A minibinder against nitrile hydratase subunit beta from Paenibacillus

Target sequence, possibly a single domain of the protein: MNRIHSHLDEINMIGKLADLKESHYHQSLILSSLIQVLIDKGIITAQELQQKSKELDAALTPNPAHPIS

Starting binder, 78 residues: NSEKEIIRIIIESIYAPLRIILEVLKRSEHPIAPEVIRQFESVLSLIEKILSGDDDAISESALQEILNGIRDIIRNLQ

The two are predicted to dock like this:
């Protein structure tokens, strides 16, 4: 995140985050339900998801090749 | 136009977690994992098509189609 090009992008993002906050709760409920059902059925585990998320964070962080364009 | 930008951000916020879950699903040995994988791939393909399209592809109805796809996966699991 060390290549933010302008404060205008940051201000615009703040406004979108406010609108996104309301919509985010709706999608978070659906995604959480999906994850919980998959775990309850034994199809995946919370540990596997946490491990995969850590792997992706590590791959993205040391070299932020995608900051987005 | 700001409405389409918000919808795009929401769709992108759905896409990333689904991709992570799919990668974990591909390692699952559960007997129904192949069927769940196919359902996930169908929803992800829909999202990718919407996000790669022009601005007209980004719409509230496209978002609802994505969310309904996820709800269908949940329903099929229960």
């Amino acid at each position: 995140m060390n290549r933010i090009h302008s404060h205008l992008d940051e201000i615009n993002m703040i406004g979108k985050l406010a609108d996104l906050k309301e919509s985010h709760y709706h999608q978070s409920l659906i995604l959480s339900s999906l994850i919980q059902v998959l775990i309850d059925k034994g199809i995946i585990t919370a540990q596997e998801l946490q491990q995969k998320s850590k792997e992706l964070d590590a791959a993205l962080t040391p070299n932020p090749a995608h900051p987005i364009s | 136009n700001s409405e389409k930008e918000i919808i795009r951000i929401i769709i992108e916020s759905i896409y990333a977690p689904l991709r992570i879950i799919l990668e974990v699903l591909k390692r699952s040995e559960h007997p129904i994992a192949p069927e769940v994988i196919r359902q996930f791939e169908s929803v992800l393909s829909l999202i990718e098509k919407i996000l790669s399209g022009d601005d007209d592809a980004i719409s509230e109805s496209a978002l609802q189609e994505i969310l309904n796809g996820i709800r269908d996966i949940i329903r099929n699991l229960q």

The site is largely helical and hydrophobic. Target L20, Q27, I30, L31, L34 and L38 lead to K41 and a loop carrying I43 and I44, followed by a helix with E48, L49, K52 and L56. The binder has three helices and meets this surface mainly with the first and third. Every structure and binding outcome here comes from prediction, and none has been measured. Swaps always refer to the binder, and each candidate is built on and compared with the incumbent, the best design so far.

Candidate 1 is I6L+S13T+I73M. In the first helix, binder I6 has no steady partner and S13 grazes target Q27 and L31; in the third, I73 rests on target L34. Predicted binding is about the same, and the starting design stays. Binder L6 reaches target K16, T13 brushes target H24, and M73 keeps target L34. These conservative swaps seem to change little that matters.

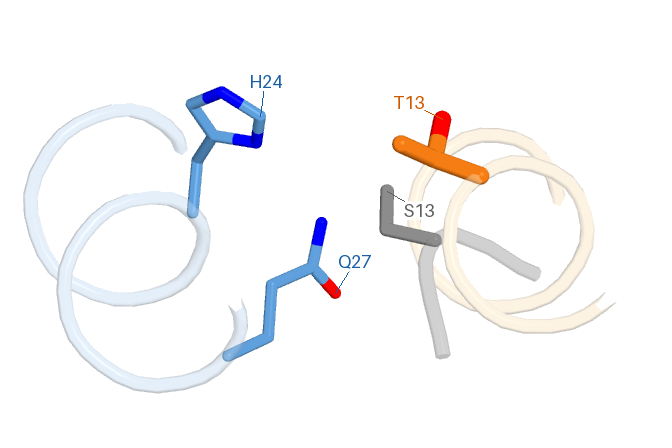
Binder S13T near target H24 and Q27, with the old side chain gray, the new one orange and target residues blue. Dashes in these pictures mark polar contacts in a single prediction; the text follows the consensus of the predictions, so the two can differ.

Candidate 2 is S13H+V24H+L77M. Binder S13 lies near target Q27 and L31, and V24 sits among target I44, E48, L49 and K52. At the end of the third helix, L77 covers target V37 and L38 and makes a backbone hydrogen bond to target K41. The candidate is predicted to bind far worse and is dropped. It cannot be placed reliably on the target, so contacts offer no explanation. A polar ring may fit poorly in valine's mostly hydrophobic niche, but no swap is isolated.

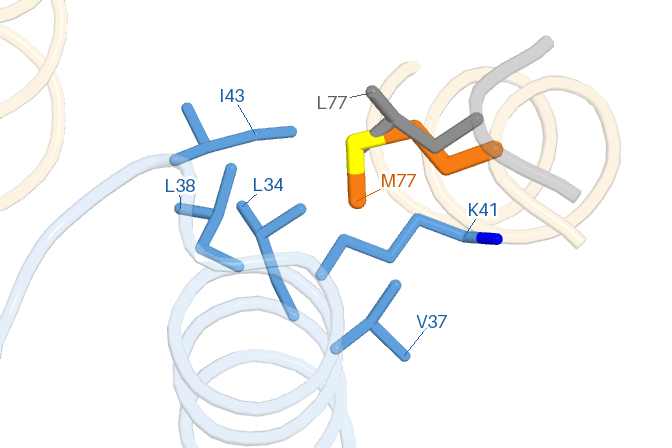
Binder L77M with target L34, V37, L38, K41 and I43.

Candidate 3 is I6V+L25E+L77A. Binder I6 lacks a steady partner, L25 leans on target I44, and L77 holds target V37, L38 and K41. This one is predicted to bind far worse, so the starting design remains. No trustworthy arrangement of the complex emerges. Putting a charge beside target I44 while shortening binder L77 plausibly strips hydrophobic cover from around the target's loop.

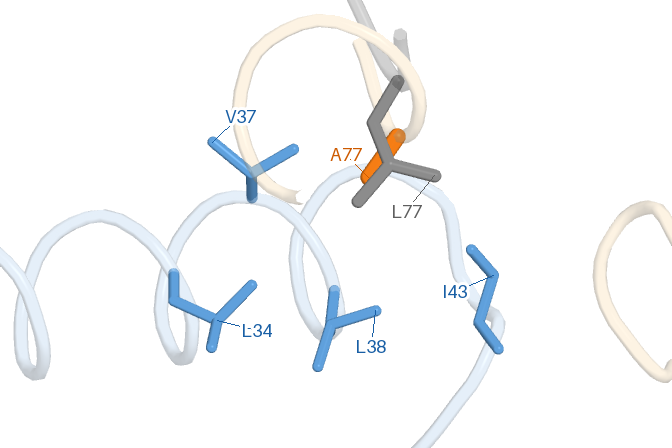
Binder L77A, laid onto the earlier design's pose, with target L34, V37, L38 and I43.

Candidate 4 is I10M+R27E+I32E. Binder I10 touches target L20, R27 sits near the like charge of target K52, and I32, in the second helix, touches target I43. The design is predicted to bind better and becomes the incumbent. The flexible M10 spans target L20, S23 and Q27, with a backbone hydrogen bond to Q27. Binder E32 forms a salt bridge with target K41, while E27 has no steady partner in this model. Better charge matching around the target's lysines is a likely contributor, though the methionine may share the credit.

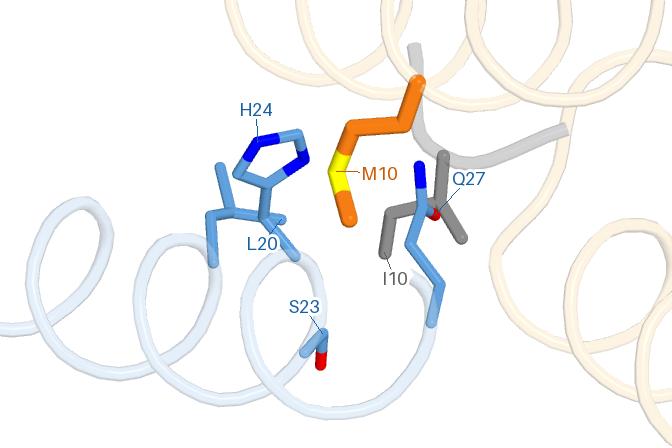
Binder I10M with target L20, S23, H24 and Q27.

Candidate 5 is I6M+L67I. In the new incumbent, I6 meets target L20, and L67, in the third helix, meets target Q27 and I30. Predicted binding hardly moves, and neither swap is kept. Binder M6 extends over target M13, L17 and L20, whereas I67 only skims target Q27. A gain on one helix may offset a loss on the other.

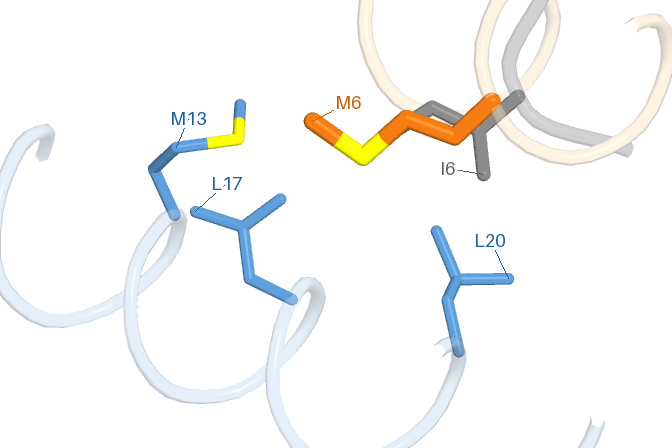
Binder I6M with target M13, L17 and L20.

Candidate 6 is E3D+E23R. Binder E3 makes a salt bridge with target K16, and E23 is in faint contact with target K52. The pair is predicted to bind about as well as the incumbent, which stays. The shorter D3 preserves the bridge, and R23 lies against target K52 despite their like charges. Position 23 may be exposed enough for the charged tips to avoid each other.

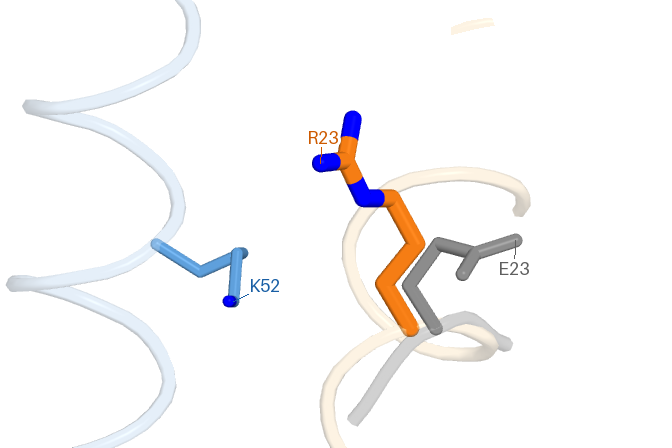
Binder E23R beside target K52.

Candidate 7 is S13E+L63H. Binder S13 now hydrogen bonds to target Q27, which L63 only just reaches from the third helix. This candidate is predicted to bind better, and both swaps carry forward. Binder E13 hydrogen bonds to target H24 and Q27, while H63 rests on target S23 and also bonds to Q27. Nearby, binder I7 gains target L20 and M10 loses target S23. This polar patch probably favors partners that can satisfy its hydrogen bonding groups, although the effects of the two swaps cannot be separated.

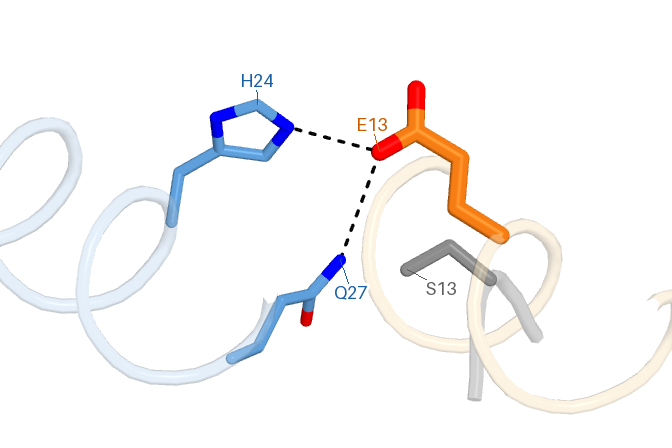
Binder S13E with target H24 and Q27.

Candidate 8 is I14V+F40V. Binder I14 contacts target Q27 and L31, and F40 reaches from the second helix to target L34 and L38. Binding is predicted to be essentially unchanged, so the incumbent holds. V14 keeps the same partners and V40 loses steady contact, but binder P17 and L18 settle onto target L31 and M10 regains target S23. That repacking may compensate for the missing ring.

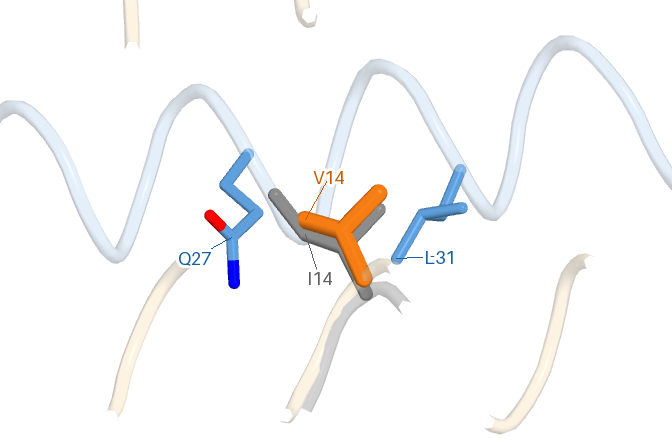
Binder I14V with target Q27 and L31.

Candidate 9 is P17V+V24A. Binder P17 grazes target L31, while V24 nestles among target I44, E48, L49 and K52. The prediction is a draw, and the swaps are set aside. Binder V17 makes fuller contact with target L31, and A24 retains only target I44. Either a small nonpolar residue suffices at position 24, or the added packing at 17 covers the loss.

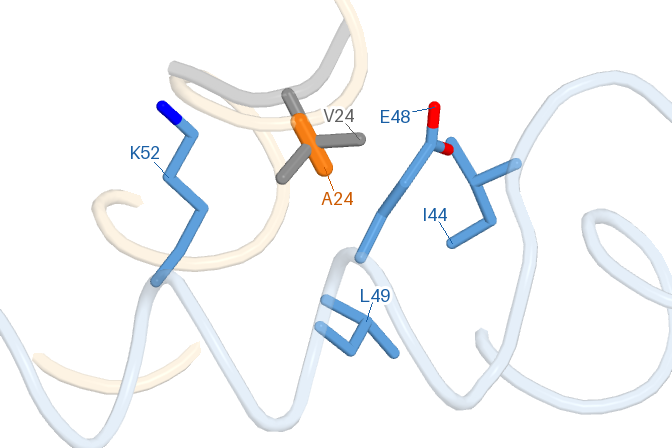
Binder V24A with target I44, E48, L49 and K52.

Candidate 10 is I6Y+V24K+L77V. Binder I6 touches target L20, V24 fills its niche by target I44 and L49, and L77 contacts target V37, L38 and K41. It is predicted to bind worse and is discarded. Binder Y6 keeps target L20 and adds a hydrogen bond to target H24, and V77 retains the leucine's partners. K24, however, contacts only target E48. Target K52 loses both its contact with binder E23 and the salt bridge that binder E27 makes in the incumbent. A long, positive side chain next to that lysine is the likeliest culprit, though it is not tested alone.

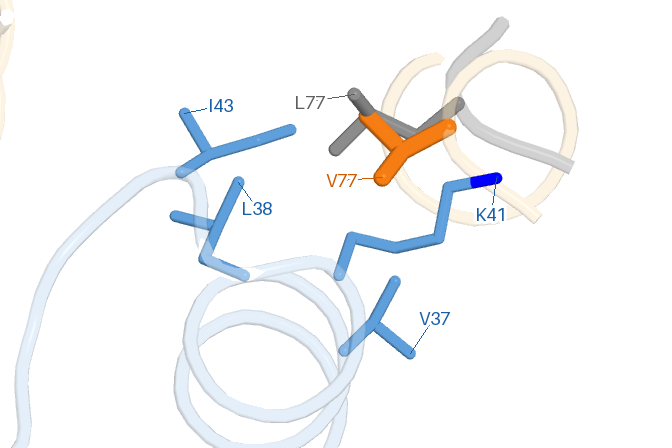
Binder L77V with target V37, L38, K41 and I43.

Candidate 11 is A16R+E23A. In the first helix, A16 has no regular partner and E23 lies along target K52. It is predicted to bind neither better nor worse, leaving the incumbent in place. Binder R16 forms a salt bridge with target D57, and A23 still touches target K52. The new charge pair may be too exposed to water to add much.

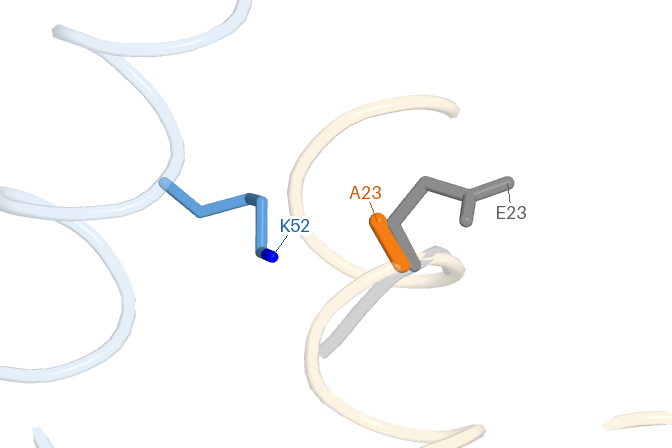
Binder E23A beside target K52.

Candidate 12 is E3Q+V24P+I74T. Binder E3 now touches target L20, V24 contacts target I44, E48, L49 and K52, and I74, in the third helix, covers target S33 and L34. The combination is predicted to bind worse and is not kept. Q3 loses steady contact, P24 keeps only target I44 and E48, and T74 shifts to target V37. Binder M10 and S28 gain contacts, but I7 and H63 lose some, and the bridge from E27 to target K52 breaks. Proline may distort the end of the first helix, and threonine offers less hydrophobic surface.

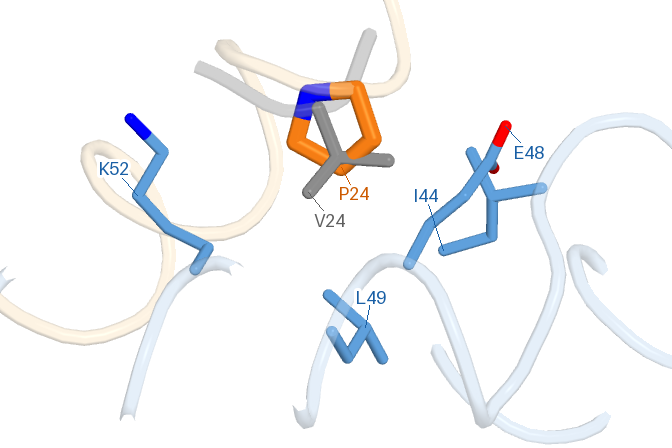
Binder V24P with target I44, E48, L49 and K52.

Candidate 13 is M10F+I14V. Binder M10 rests on target H24 with a backbone hydrogen bond to target Q27, and I14 meets target Q27 and L31. Predicted binding stays level, and the incumbent stands. F10 keeps the methionine's contacts and adds target L20, V14 keeps its partners, and binder P17 closes on target L31. Both positions appear to allow some variation in hydrophobic size.

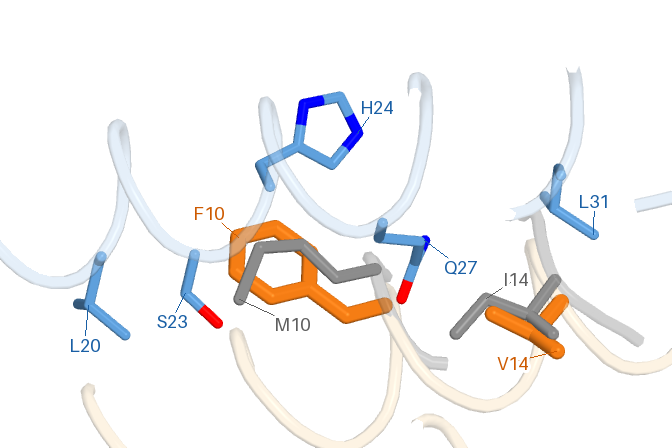
Binder M10F+I14V with target L20, S23, H24, Q27 and L31.

Candidate 14 is L18M+V36T+R71A, one swap per helix. Binder L18 lightly contacts target L31 and L34, V36 skims target L38 and I43, and R71 lies over target I30. No real change in binding is predicted, and nothing carries forward. M18 and T36 remain marginal, A71 loses target I30, and binder I20 picks up target S53. The arginine's contact seems dispensable in this setting.

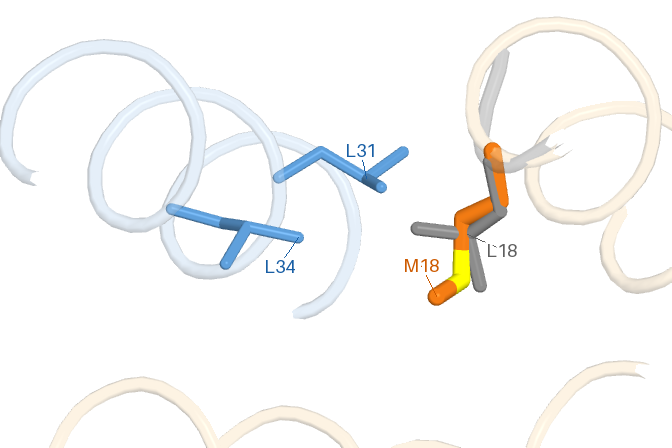
Binder L18M with target L31 and L34.

Candidate 15 is L67Y+I74F, both in the third helix. Binder L67 contacts target Q27 and I30, and I74 contacts target S33 and L34. The aromatic pair is predicted to bind much like the incumbent and is not adopted. Y67 adds target H26, and F74 adds target I30 and V37. Binder M10 and I20 also gain contacts, but H63 loses target S23 and I70 loses target L34. The rings may partly displace their neighbors, so broader contact need not improve the fit.

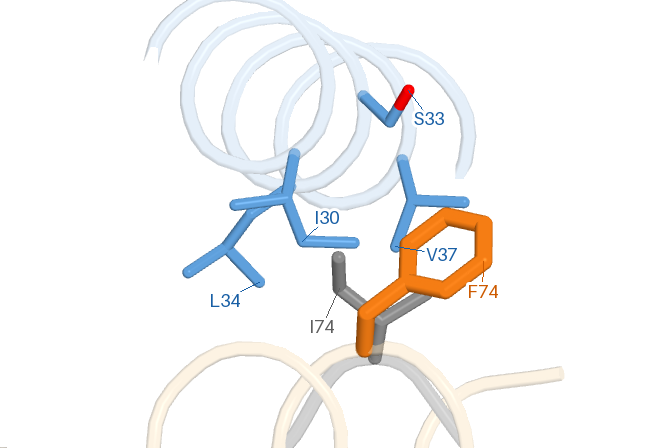
Binder I74F with target I30, S33, L34 and V37.

Candidate 16 is L18K+L25F. Binder L18 sits at the edge of target L31 and L34, and L25 rests against target I44. The result is predicted to bind far worse, and the incumbent is retained. K18 presses on target L31, and F25 spreads across target L38, I43 and I44. Contacts shift along the first helix: binder E3, M10 and I14 find new partners, but I6 loses target L20, I14 loses target L31, and M10 loses its hydrogen bond to target Q27. A charge against hydrophobic surface, a bulky ring at the loop, or both may push the helix out of place.

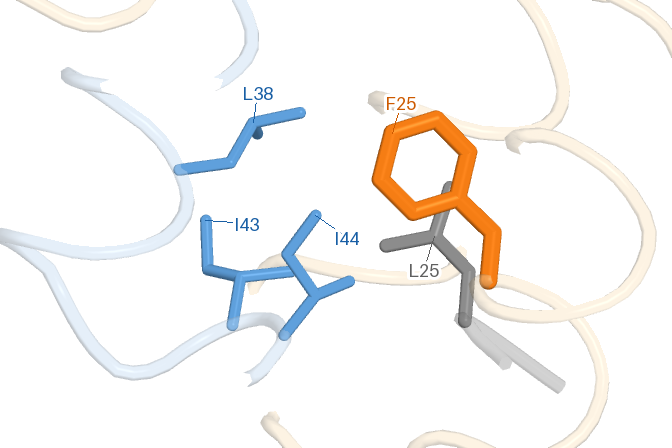
Binder L25F with target L38, I43 and I44.

The best design overall is candidate 7, which carries I10M+S13E+R27E+I32E+L63H. It is predicted to bind far better than the start, and its interface is modelled with confidence.

Final binder: NSEKEIIRIMIEEIYAPLRIILEVLKESEHPEAPEVIRQFESVLSLIEKILSGDDDAISESAHQEILNGIRDIIRNLQ

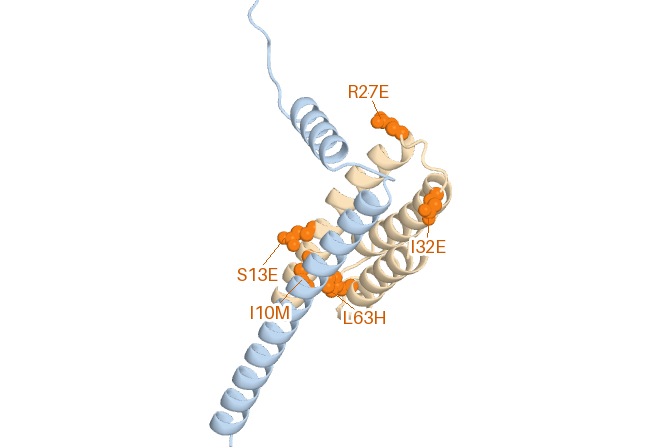
The whole final complex, with the target pale blue, the binder pale orange and the side chains that differ from the start as orange spheres.

The predictions favor a hydrophobic core contact with well matched polar residues around it. On the binder's first helix, I14, I20, I21, V24 and L25 cover target L31, I35, I44, L49 and L56, while I6 and I7 cover target L20. On the third, L67, I70, I73, I74 and L77 cover target I30, L34, V37 and L38. Binder S28 and H30 hydrogen bond to the target backbone at I43 and K41, though neither is varied.

The predicted gains come with groups of swaps: hydrogen bonding side chains at binder 13 and 63, facing target S23, H24 and Q27, and acids at binder 27 and 32, facing target K52 and K41, together with methionine at 10, where phenylalanine also serves. Extra bulk at binder 67 and 74, or a salt bridge from 16, brings no evident benefit in the combinations tried.

The models favor keeping binder 24 small and nonpolar, with leucine at 18, 25 and 77, although methionine is tolerated at 18. The choices to avoid are histidine, lysine or proline at 24, lysine at 18, glutamate or phenylalanine at 25, and the replacements tried at 77. Each appears only alongside other swaps, so its individual cost remains uncertain.